The target is a virulence factor domain-containing protein from bacteria, and the sequence shown may be only one domain of it. The binder is a nanobody. Every structure and every outcome below is computed; nobody has measured binding here, so gains and losses are predictions throughout. Residues are numbered sequentially along each chain, not by an antibody scheme.

Target sequence: MATYQILYWGHLPMRVRATDINGQKYAELSPRFMEAMNRASKLHGMDGTVMFRWGPPQEREGTAEEVLAQVIKELDEKFPDEIPLTPPEE
Starting nanobody: QVQLVESGGGLVQAGGSLRLSCAASGSTDSIFLMGWYRQAPGKQRDFLAVINSAGRTSYADSVKGRFTISRDNAKNTAYLQMNSLKVEDTAVYYCAAVSDDDNVRKYWGQGTQVTVSS

Folding the sequences together gives this model.
Amino acid sequence: MATYQILYWGHLPMRVRATDINGQKYAELSPRFMEAMNRASKLHGMDGTVMFRWGPPQEREGTAEEVLAQVIKELDEKFPDEIPLTPPEE
Amino acid sequence: QVQLVESGGGLVQAGGSLRLSCAASGSTDSIFLMGWYRQAPGKQRDFLAVINSAGRTSYADSVKGRFTISRDNAKNTAYLQMNSLKVEDTAVYYCAAVSDDDNVRKYWGQGTQVTVSS
Repeated sequence: MATYQILYWGHLPMRVRATDINGQKYAELSPRFMEAMNRASKLHGMDGTVMFRWGPPQEREGTAEEVLAQVIKELDEKFPDEIPLTPPEE
Repeated sequence: QVQLVESGGGLVQAGGSLRLSCAASGSTDSIFLMGWYRQAPGKQRDFLAVINSAGRTSYADSVKGRFTISRDNAKNTAYLQMNSLKVEDTAVYYCAAVSDDDNVRKYWGQGTQVTVSS
């Protein structure tokens, strides 16, 4: 059992952290998310730190390392290869 | 708290190279992003480059291919290698870092002047 959180910049996932009995581990999203953040900052004139926030804690079965791999994969699959600059409609 | 100190700025001729350093001190264990910005007189502060804790980088189009960001996690230091400098690169260059402990926070250095002469 691990608790994890996703670090967002706006709607873009940038990083995941997960904590289990053995400690806390981090994983980064693919470079295309950082590249999208850069494009959005230029388009909106924002350098963007106010857009960073941790999402809510969530729990999942597995070690921190296993949960990180699953969550990174799911987030990577949720977004297209070319990241839109505006959030998707609900 | 995190403090950032830039160094390596100065006067350089067009076509030349310069390497900036940004040393972080304080609560550095949670720094996940380090980056460089610049501000020319009368202009807004512009993003240049960012590097995450895994060494992944991203660049503004205006400097891609000429500037390289790197990071030494053991020294808590980021670098900006600037090659093929142009007069329009003249600006104050700022280091930034983002900490992701309990509160996501951005920290700025004091800036270092880079002047490119023709």

In its modelled pose, the starting design lays all three CDRs and part of its framework on the target. In CDR1, F32 covers L7, R15 and F52 of the target, and L33 also touches F52. In CDR2, V50 meets M34, N52 lies against E28, S53 hydrogen-bonds to E28, R56 rests on P31, and S58 hydrogen-bonds to N38. In CDR3, D100 forms a salt bridge with R15, and its backbone hydrogen-bonds to W54; V98 and V104 press on F52, and K106 pairs with D47. From the framework, Y37 hydrogen-bonds to the backbone of D47, and F47 sits on N38. This design is the first baseline.

**Candidate 1: K106L**

K106, in CDR3, faces an acidic loop residue of the target. What happens if the mutation K106L replaces it with a nonpolar side chain?

Prediction: a predicted loss, so the baseline stays as it is. K106 makes a salt bridge with the target's D47 and touches T49, whereas L106 has no reliably placed contacts. A likely reason is charge: leucine cannot pair with an aspartate.

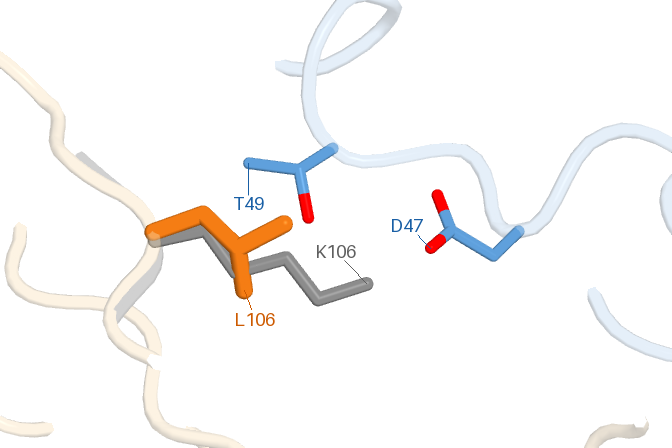
K106L near target residues D47 and T49, with the old side chain in gray, the new one in orange and the target's residues in blue; the variant is laid onto the earlier design's pose. The close-ups each come from a single predicted structure, whose polar contacts are dashed; some don't hold up in repeat predictions, and the text doesn't count them.

**Candidate 2: F32G/S53V**

One mutation strips the side chain from a CDR1 aromatic, and the other swaps a small polar CDR2 residue for a nonpolar one. Does the pair help?

Prediction: a predicted loss; neither mutation is kept. F32 covers the target's L7, R15 and F52, and S53 hydrogen-bonds to E28. Neither replacement has a dependable modelled contact. Glycine has no side chain to cover that surface, which probably hurts, but the two effects cannot be separated here.

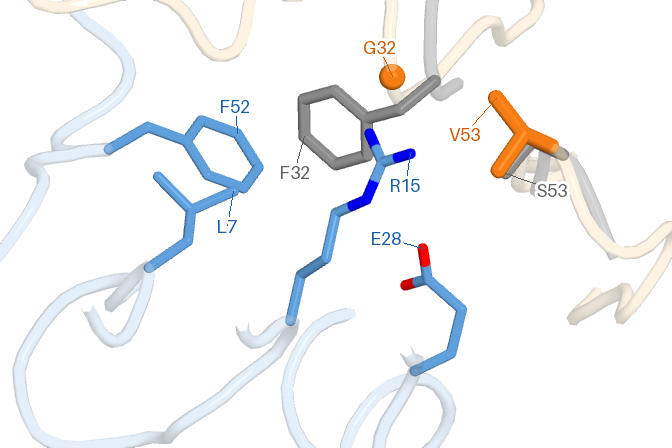
F32G and S53V, shown with target residues L7, R15, E28 and F52.

**Candidate 3: L33N/V104T**

L33 in CDR1 and V104 in CDR3 both touch the target's F52. Can both become polar?

Prediction: this pair also brings a predicted loss, and the baseline is unchanged. The contacts that L33 and V104 make with F52 are no longer confidently modelled once N33 and T104 take their places. Polar groups are probably a poor match for a phenylalanine ring, though the share of each mutation is unknown.

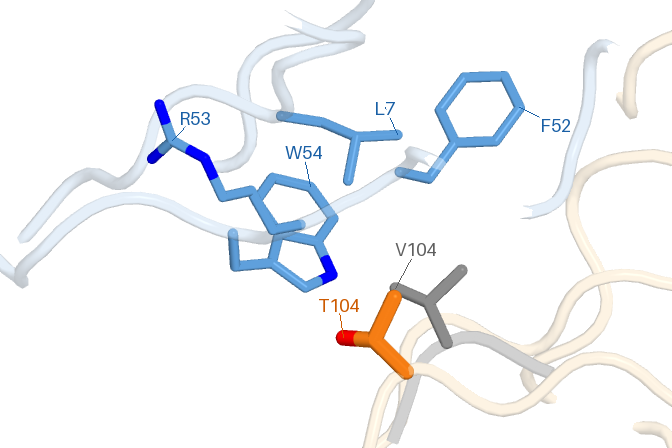
V104T, shown with target residues L7, F52, R53 and W54.

**Candidate 4: F32L**

F32 returns, this time alone and with a milder change. Is a nonpolar side chain enough, or does the ring matter?

Prediction: a predicted loss, and F32 remains. The phenylalanine lies over L7, R15 and F52 of the target; for L32 no contact can be read with confidence. Leucine is nonpolar too, but it is smaller and not aromatic, so it plausibly covers this mixed surface less well.

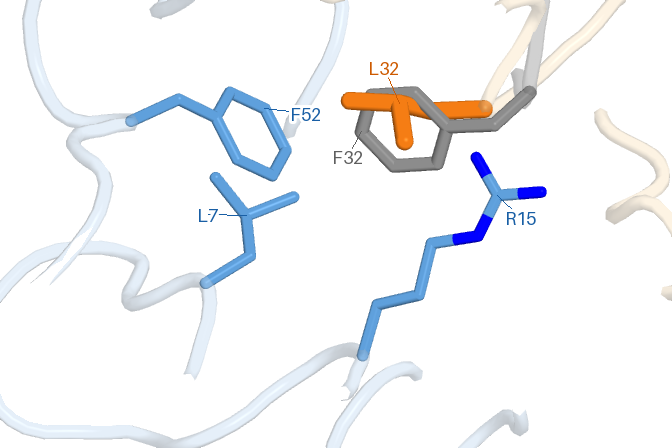
F32L, shown with target residues L7, R15 and F52.

**Candidate 5: D100W**

D100, in CDR3, sits between a basic strand residue of the target, R15, and an aromatic loop residue, W54. Would a large aromatic side chain serve better there?

Prediction: the swap carries a predicted loss, so D100 stays. It gives up an aspartate that forms a salt bridge with R15, touches W54 and hydrogen-bonds to W54 through its backbone. None of this is reliably modelled for W100. The simplest inference is that a neutral side chain leaves the positive charge of R15 unpaired.

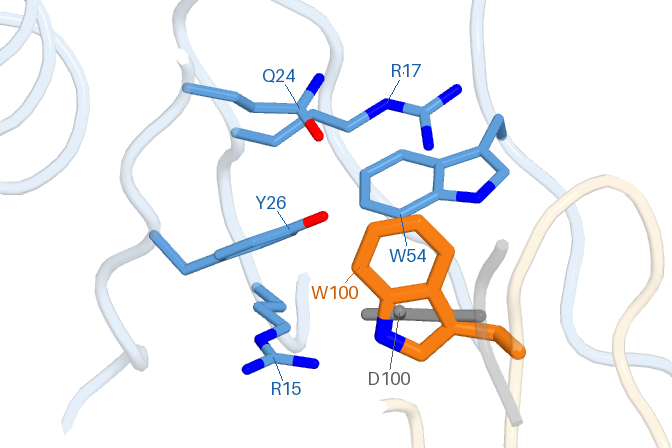
D100W, shown with target residues R15, R17, Q24, Y26 and W54.

**Candidate 6: R105K**

R105, in CDR3, lies at the edge of the interface. Does exchanging one basic residue for another matter?

Prediction: no clear change is predicted, and the baseline keeps R105. Arginine and lysine alike make only marginal contact with the target's T49. With the charge kept and so little at stake, a flat result is unsurprising.

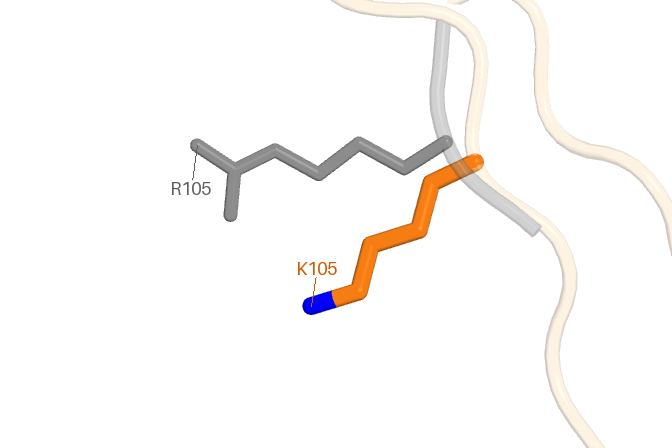
R105K, with no target residue close enough to be drawn.

**Candidate 7: N52R/Y59R**

N52, in CDR2, lies against the target's acidic E28, while Y59 has no steady contact with the target. Do two arginines improve the fit?

Prediction: a predicted loss, with both mutations dropped. N52's contact with E28 is not replaced by any confident contact from R52, and R59 adds none either. A positive charge near E28 might look attractive, so charge alone does not explain the result; arginine's greater size may be a problem, but the pair cannot be split.

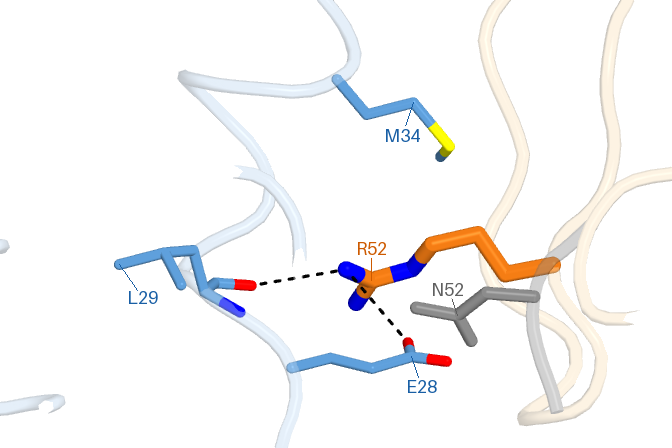
N52R, shown with target residues E28, L29 and M34.

**Candidate 8: R56K**

R56, in CDR2, rests on P31 at the target's helix. Does lysine do the same job?

Prediction: about even with the baseline, which keeps R56. K56 touches P31 just as R56 does. Both side chains are long and positively charged, so little of the chemistry changes.

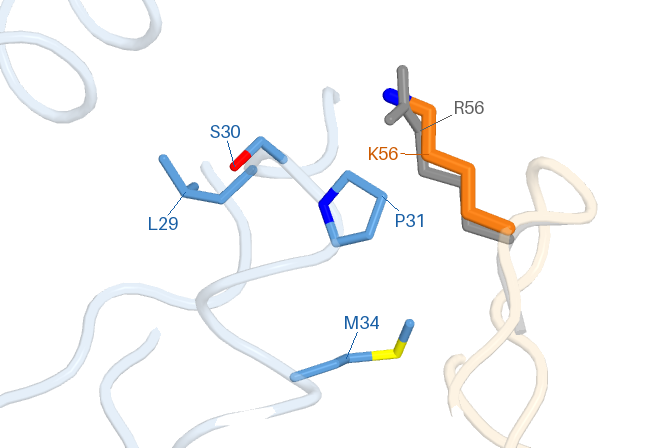
R56K, shown with target residues L29, S30, P31 and M34.

**Candidate 9: S53P**

S53 hydrogen-bonds to the target's E28, and proline's side chain cannot. Is that bond worth keeping?

Prediction: a predicted gain, and S53P is carried forward into a new baseline. P53 lies against E28 instead of hydrogen-bonding to it, and F32 now also reaches M14 of the target. A compact nonpolar ring may suit this spot better than a hydroxyl, though the contacts alone do not prove it.

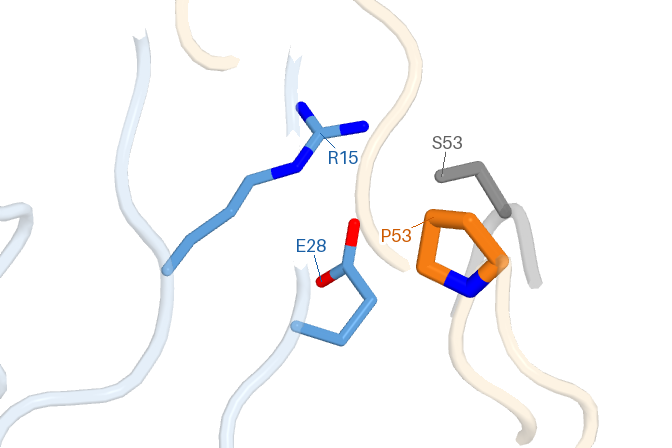
S53P, shown with target residues R15 and E28.

**Candidate 10: N52V**

In the new baseline, N52 touches both E28 and M34 of the target. Can a nonpolar side chain of similar size stand in?

Prediction: a large predicted loss; N52 stays. Its contacts with E28 and M34 have no confident counterpart for V52. Valine lacks the polar amide that asparagine offers beside a charged glutamate, which may contribute, but the contacts do not fully account for so big a drop.

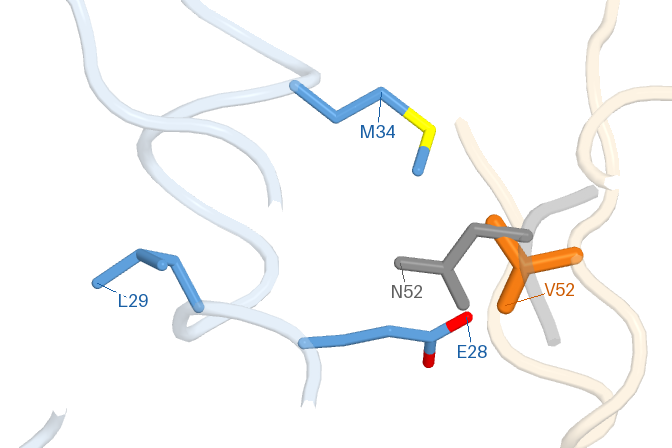
N52V, shown with target residues E28, L29 and M34.

**Candidate 11: S30N**

S30, in CDR1, makes no steady contact with the target. Can a slightly larger polar residue find one?

Prediction: a predicted gain, so S30N joins S53P in the baseline. N30 forms a hydrogen bond with Y26, on a strand of the target, where S30 had nothing. Asparagine's longer polar side chain plausibly makes the difference.

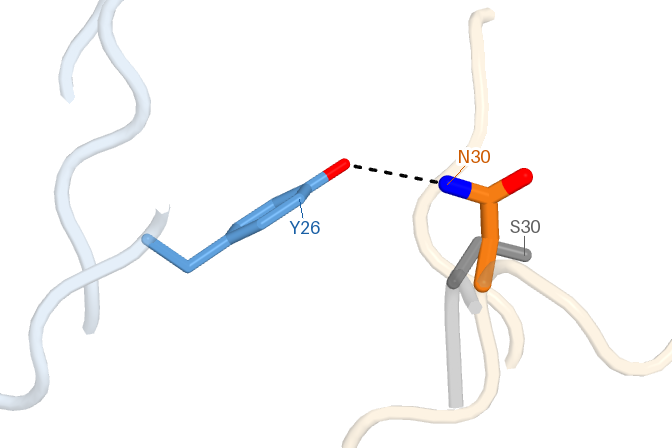
S30N, shown with target residue Y26.

**Candidate 12: D101E**

D101, in CDR3, hydrogen-bonds to the target's W54 through its backbone. What does a longer acidic side chain do?

Prediction: a predicted loss, and D101 is retained. The backbone hydrogen bond to W54 survives with E101, so the listed contacts do not explain the drop. As the charge is the same, the extra length is the likelier suspect.

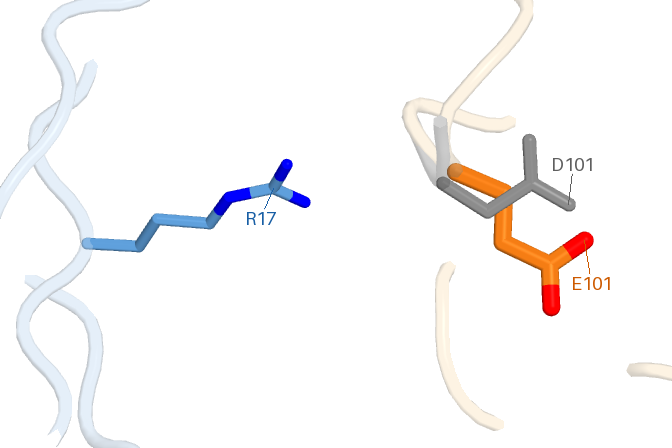
D101E, shown with target residue R17.

**Candidate 13: A54V/S58T**

Both mutations enlarge a small CDR2 side chain, A54 beside the target's E28 and S58 beside N38. Does more bulk mean a better fit?

Prediction: a predicted loss; A54 and S58 remain. Yet V54 still touches E28, and T58 keeps the hydrogen bond to N38 while adding a packing contact with it. Contacts therefore do not explain the result. Crowding from the added size is possible, from either mutation or both.

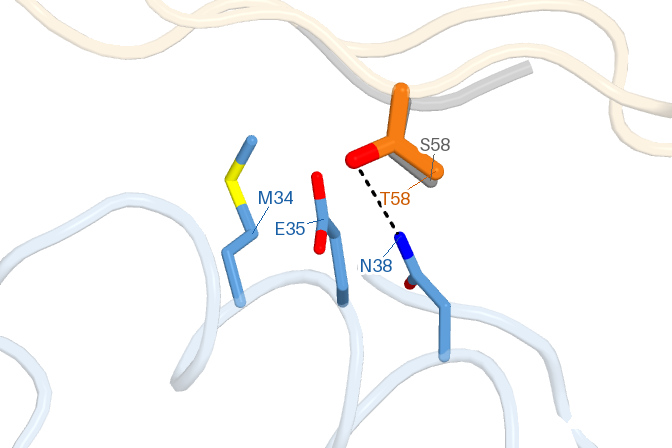
S58T, shown with target residues M34, E35 and N38.

**Candidate 14: R56N**

Lysine and arginine look interchangeable at position 56. What if the side chain is shorter and uncharged?

Prediction: a predicted gain, and the baseline now carries S30N, S53P and R56N. N56 still rests on the target's P31, as R56 did. Proline has no charge to pair with, so a small neutral residue may simply sit more comfortably there.

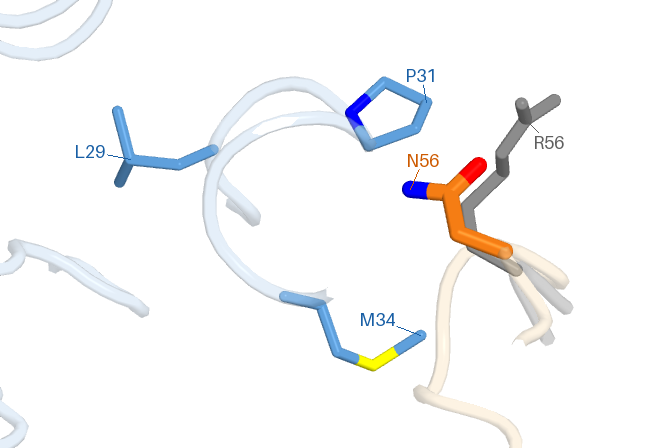
R56N, shown with target residues L29, P31 and M34.

**Candidate 15: F32W/V104I**

Here F32 becomes a larger aromatic, and V104 a larger nonpolar residue. Do these fuller side chains pay off?

Prediction: no clear change, so neither is adopted. W32 keeps F32's contacts with L7, M14, R15 and F52 of the target and adds a hydrogen bond to E28. I104 still touches F52 and spreads to L7, R53 and W54. In CDR2, N52 gains contact with E28 while P53 loses it. More contacts bring no clear benefit, and one mutation may offset the other.

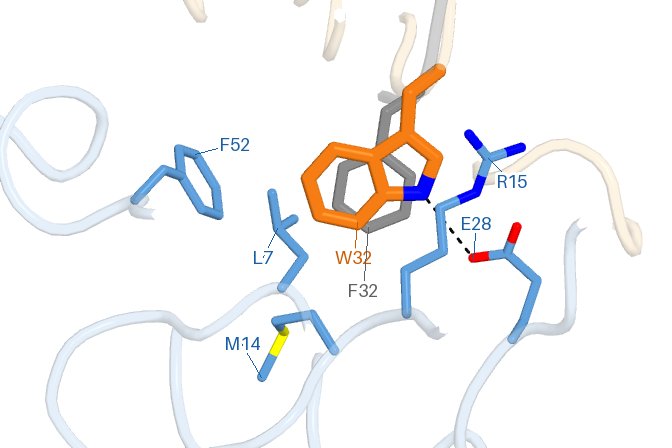
F32W, shown with target residues L7, M14, R15, E28 and F52.

**Candidate 16: D100Y/V104L**

D100 is tested again, now with a tyrosine and alongside a larger nonpolar residue at V104. Can this pair hold the CDR3 contacts?

Prediction: a large predicted loss, and both mutations are discarded. D100's salt bridge with R15 and its contacts with W54 are not confidently replaced, nor is V104's contact with F52. Losing the negative charge opposite R15 is a plausible cause, but V104L may share the blame.

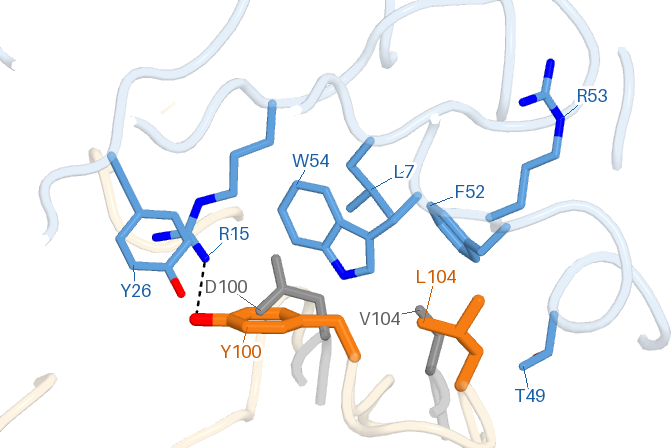
D100Y and V104L, shown with target residues L7, R15, Y26, T49, F52, R53 and W54.

**Candidate 17: P53T**

Threonine brings a hydroxyl back to position 53. Does regaining hydrogen bonds improve on proline?

Prediction: a predicted loss, so P53 stays. T53 hydrogen-bonds to R15 and E28 of the target, and F32 and N52 both gain contact with E28. The modelled contacts look richer, yet the ranking falls. Perhaps this spot favors a less polar side chain; the contacts themselves do not say.

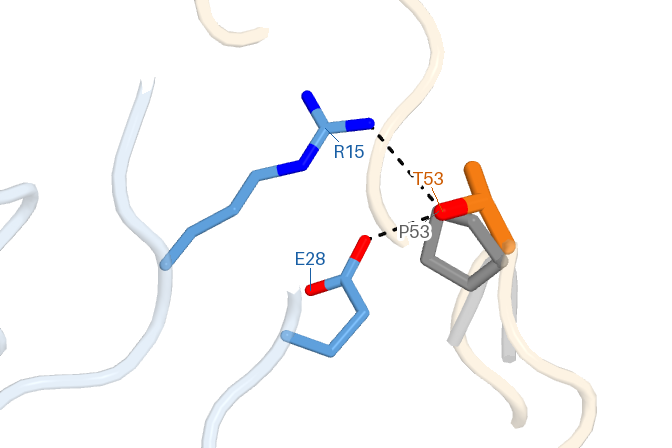
P53T, shown with target residues R15 and E28.

**Candidate 18: D101G**

If a longer side chain at 101 is unwelcome, what about none at all?

Prediction: roughly level with the baseline, which keeps D101. The backbone hydrogen bond to the target's W54 is present with glycine as with aspartate. That fits the idea that the side chain itself contributes little.

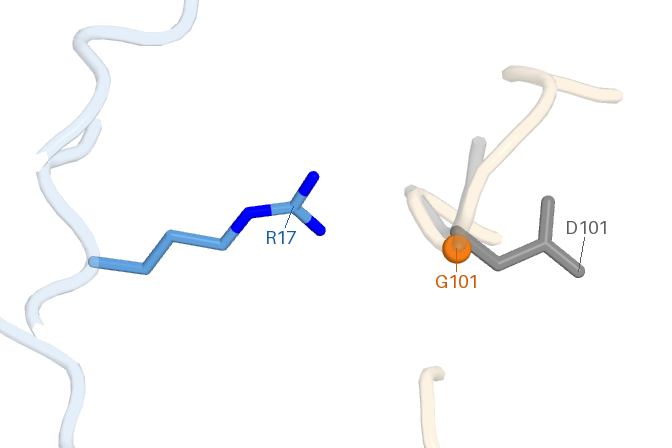
D101G, shown with target residue R17.

**Candidate 19: F32W/D101G**

The larger aromatic at 32 now meets the glycine at 101. Does the combination do more than hold level?

Prediction: a predicted gain, and both mutations enter the baseline. W32 keeps the contacts with L7, M14, R15 and F52 and adds a hydrogen bond to E28, while G101 keeps its backbone bond to W54. N52 gains contact with E28 as P53 loses it, S58 gains a hydrogen bond to E35, and K106 shifts from T49 to V50. Tryptophan's larger aromatic surface may help, but F32W is never tried alone, so the credit belongs to the pair.

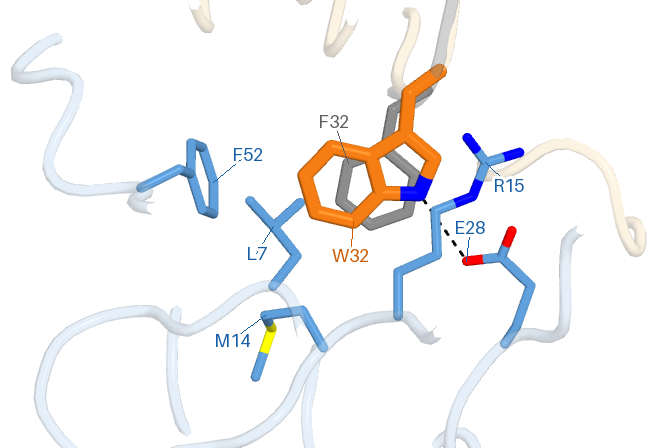
F32W, shown with target residues L7, M14, R15, E28 and F52.

**The overall best and what this target wants**

The last baseline is the best design overall, with a large predicted gain over the start. It carries S30N, F32W, S53P, R56N and D101G.

Final design: QVQLVESGGGLVQAGGSLRLSCAASGSTDNIWLMGWYRQAPGKQRDFLAVINPAGNTSYADSVKGRFTISRDNAKNTAYLQMNSLKVEDTAVYYCAAVSDGDNVRKYWGQGTQVTVSS

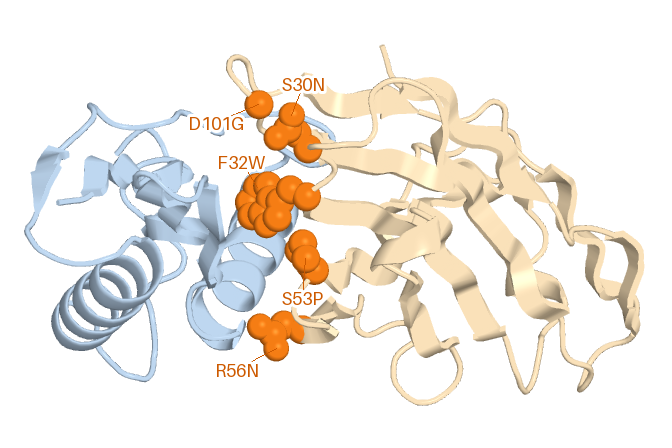
The whole final complex, with the target in pale blue, the binder in pale orange and the side chains that differ from the start as orange spheres.

The predictions favor a broad aromatic side chain at position 32, over L7, M14, R15 and F52. Leucine falls short there; tryptophan does well alongside D101G, but its own share is unproven. Around F52, L33, V98 and V104 supply nonpolar contact. Making 33 and 104 polar together is unfavorable, and enlarging V104 shows no clear benefit in the pairs tried.

Position 100 should stay acidic, to pair with R15: both aromatic replacements lose, one of them in a pair. At 101 the backbone contact with W54 matters more than the side chain, so glycine is tolerated and a longer acid is best avoided. K106 is worth keeping over leucine, although its salt bridge with D47 is not among the final design's confident contacts.

Along the E28 edge and the neighboring helix, the predictions favor asparagine at 52, proline at 53 and a short neutral residue at 56, beside P31. Valine at 52 is especially costly. Small residues at 54 and 58 look safer than larger ones, though those two were enlarged only together. Asparagine at 30 is favored as well, but its hydrogen bond to Y26 is not among the final confident contacts, so that explanation stays tentative.

The broader lesson is to match charge at R15, keep nonpolar and aromatic cover around F52, and avoid needless bulk in CDR2. Extra contacts are not a reliable sign of a better design: several candidates keep or add them and still fail to gain.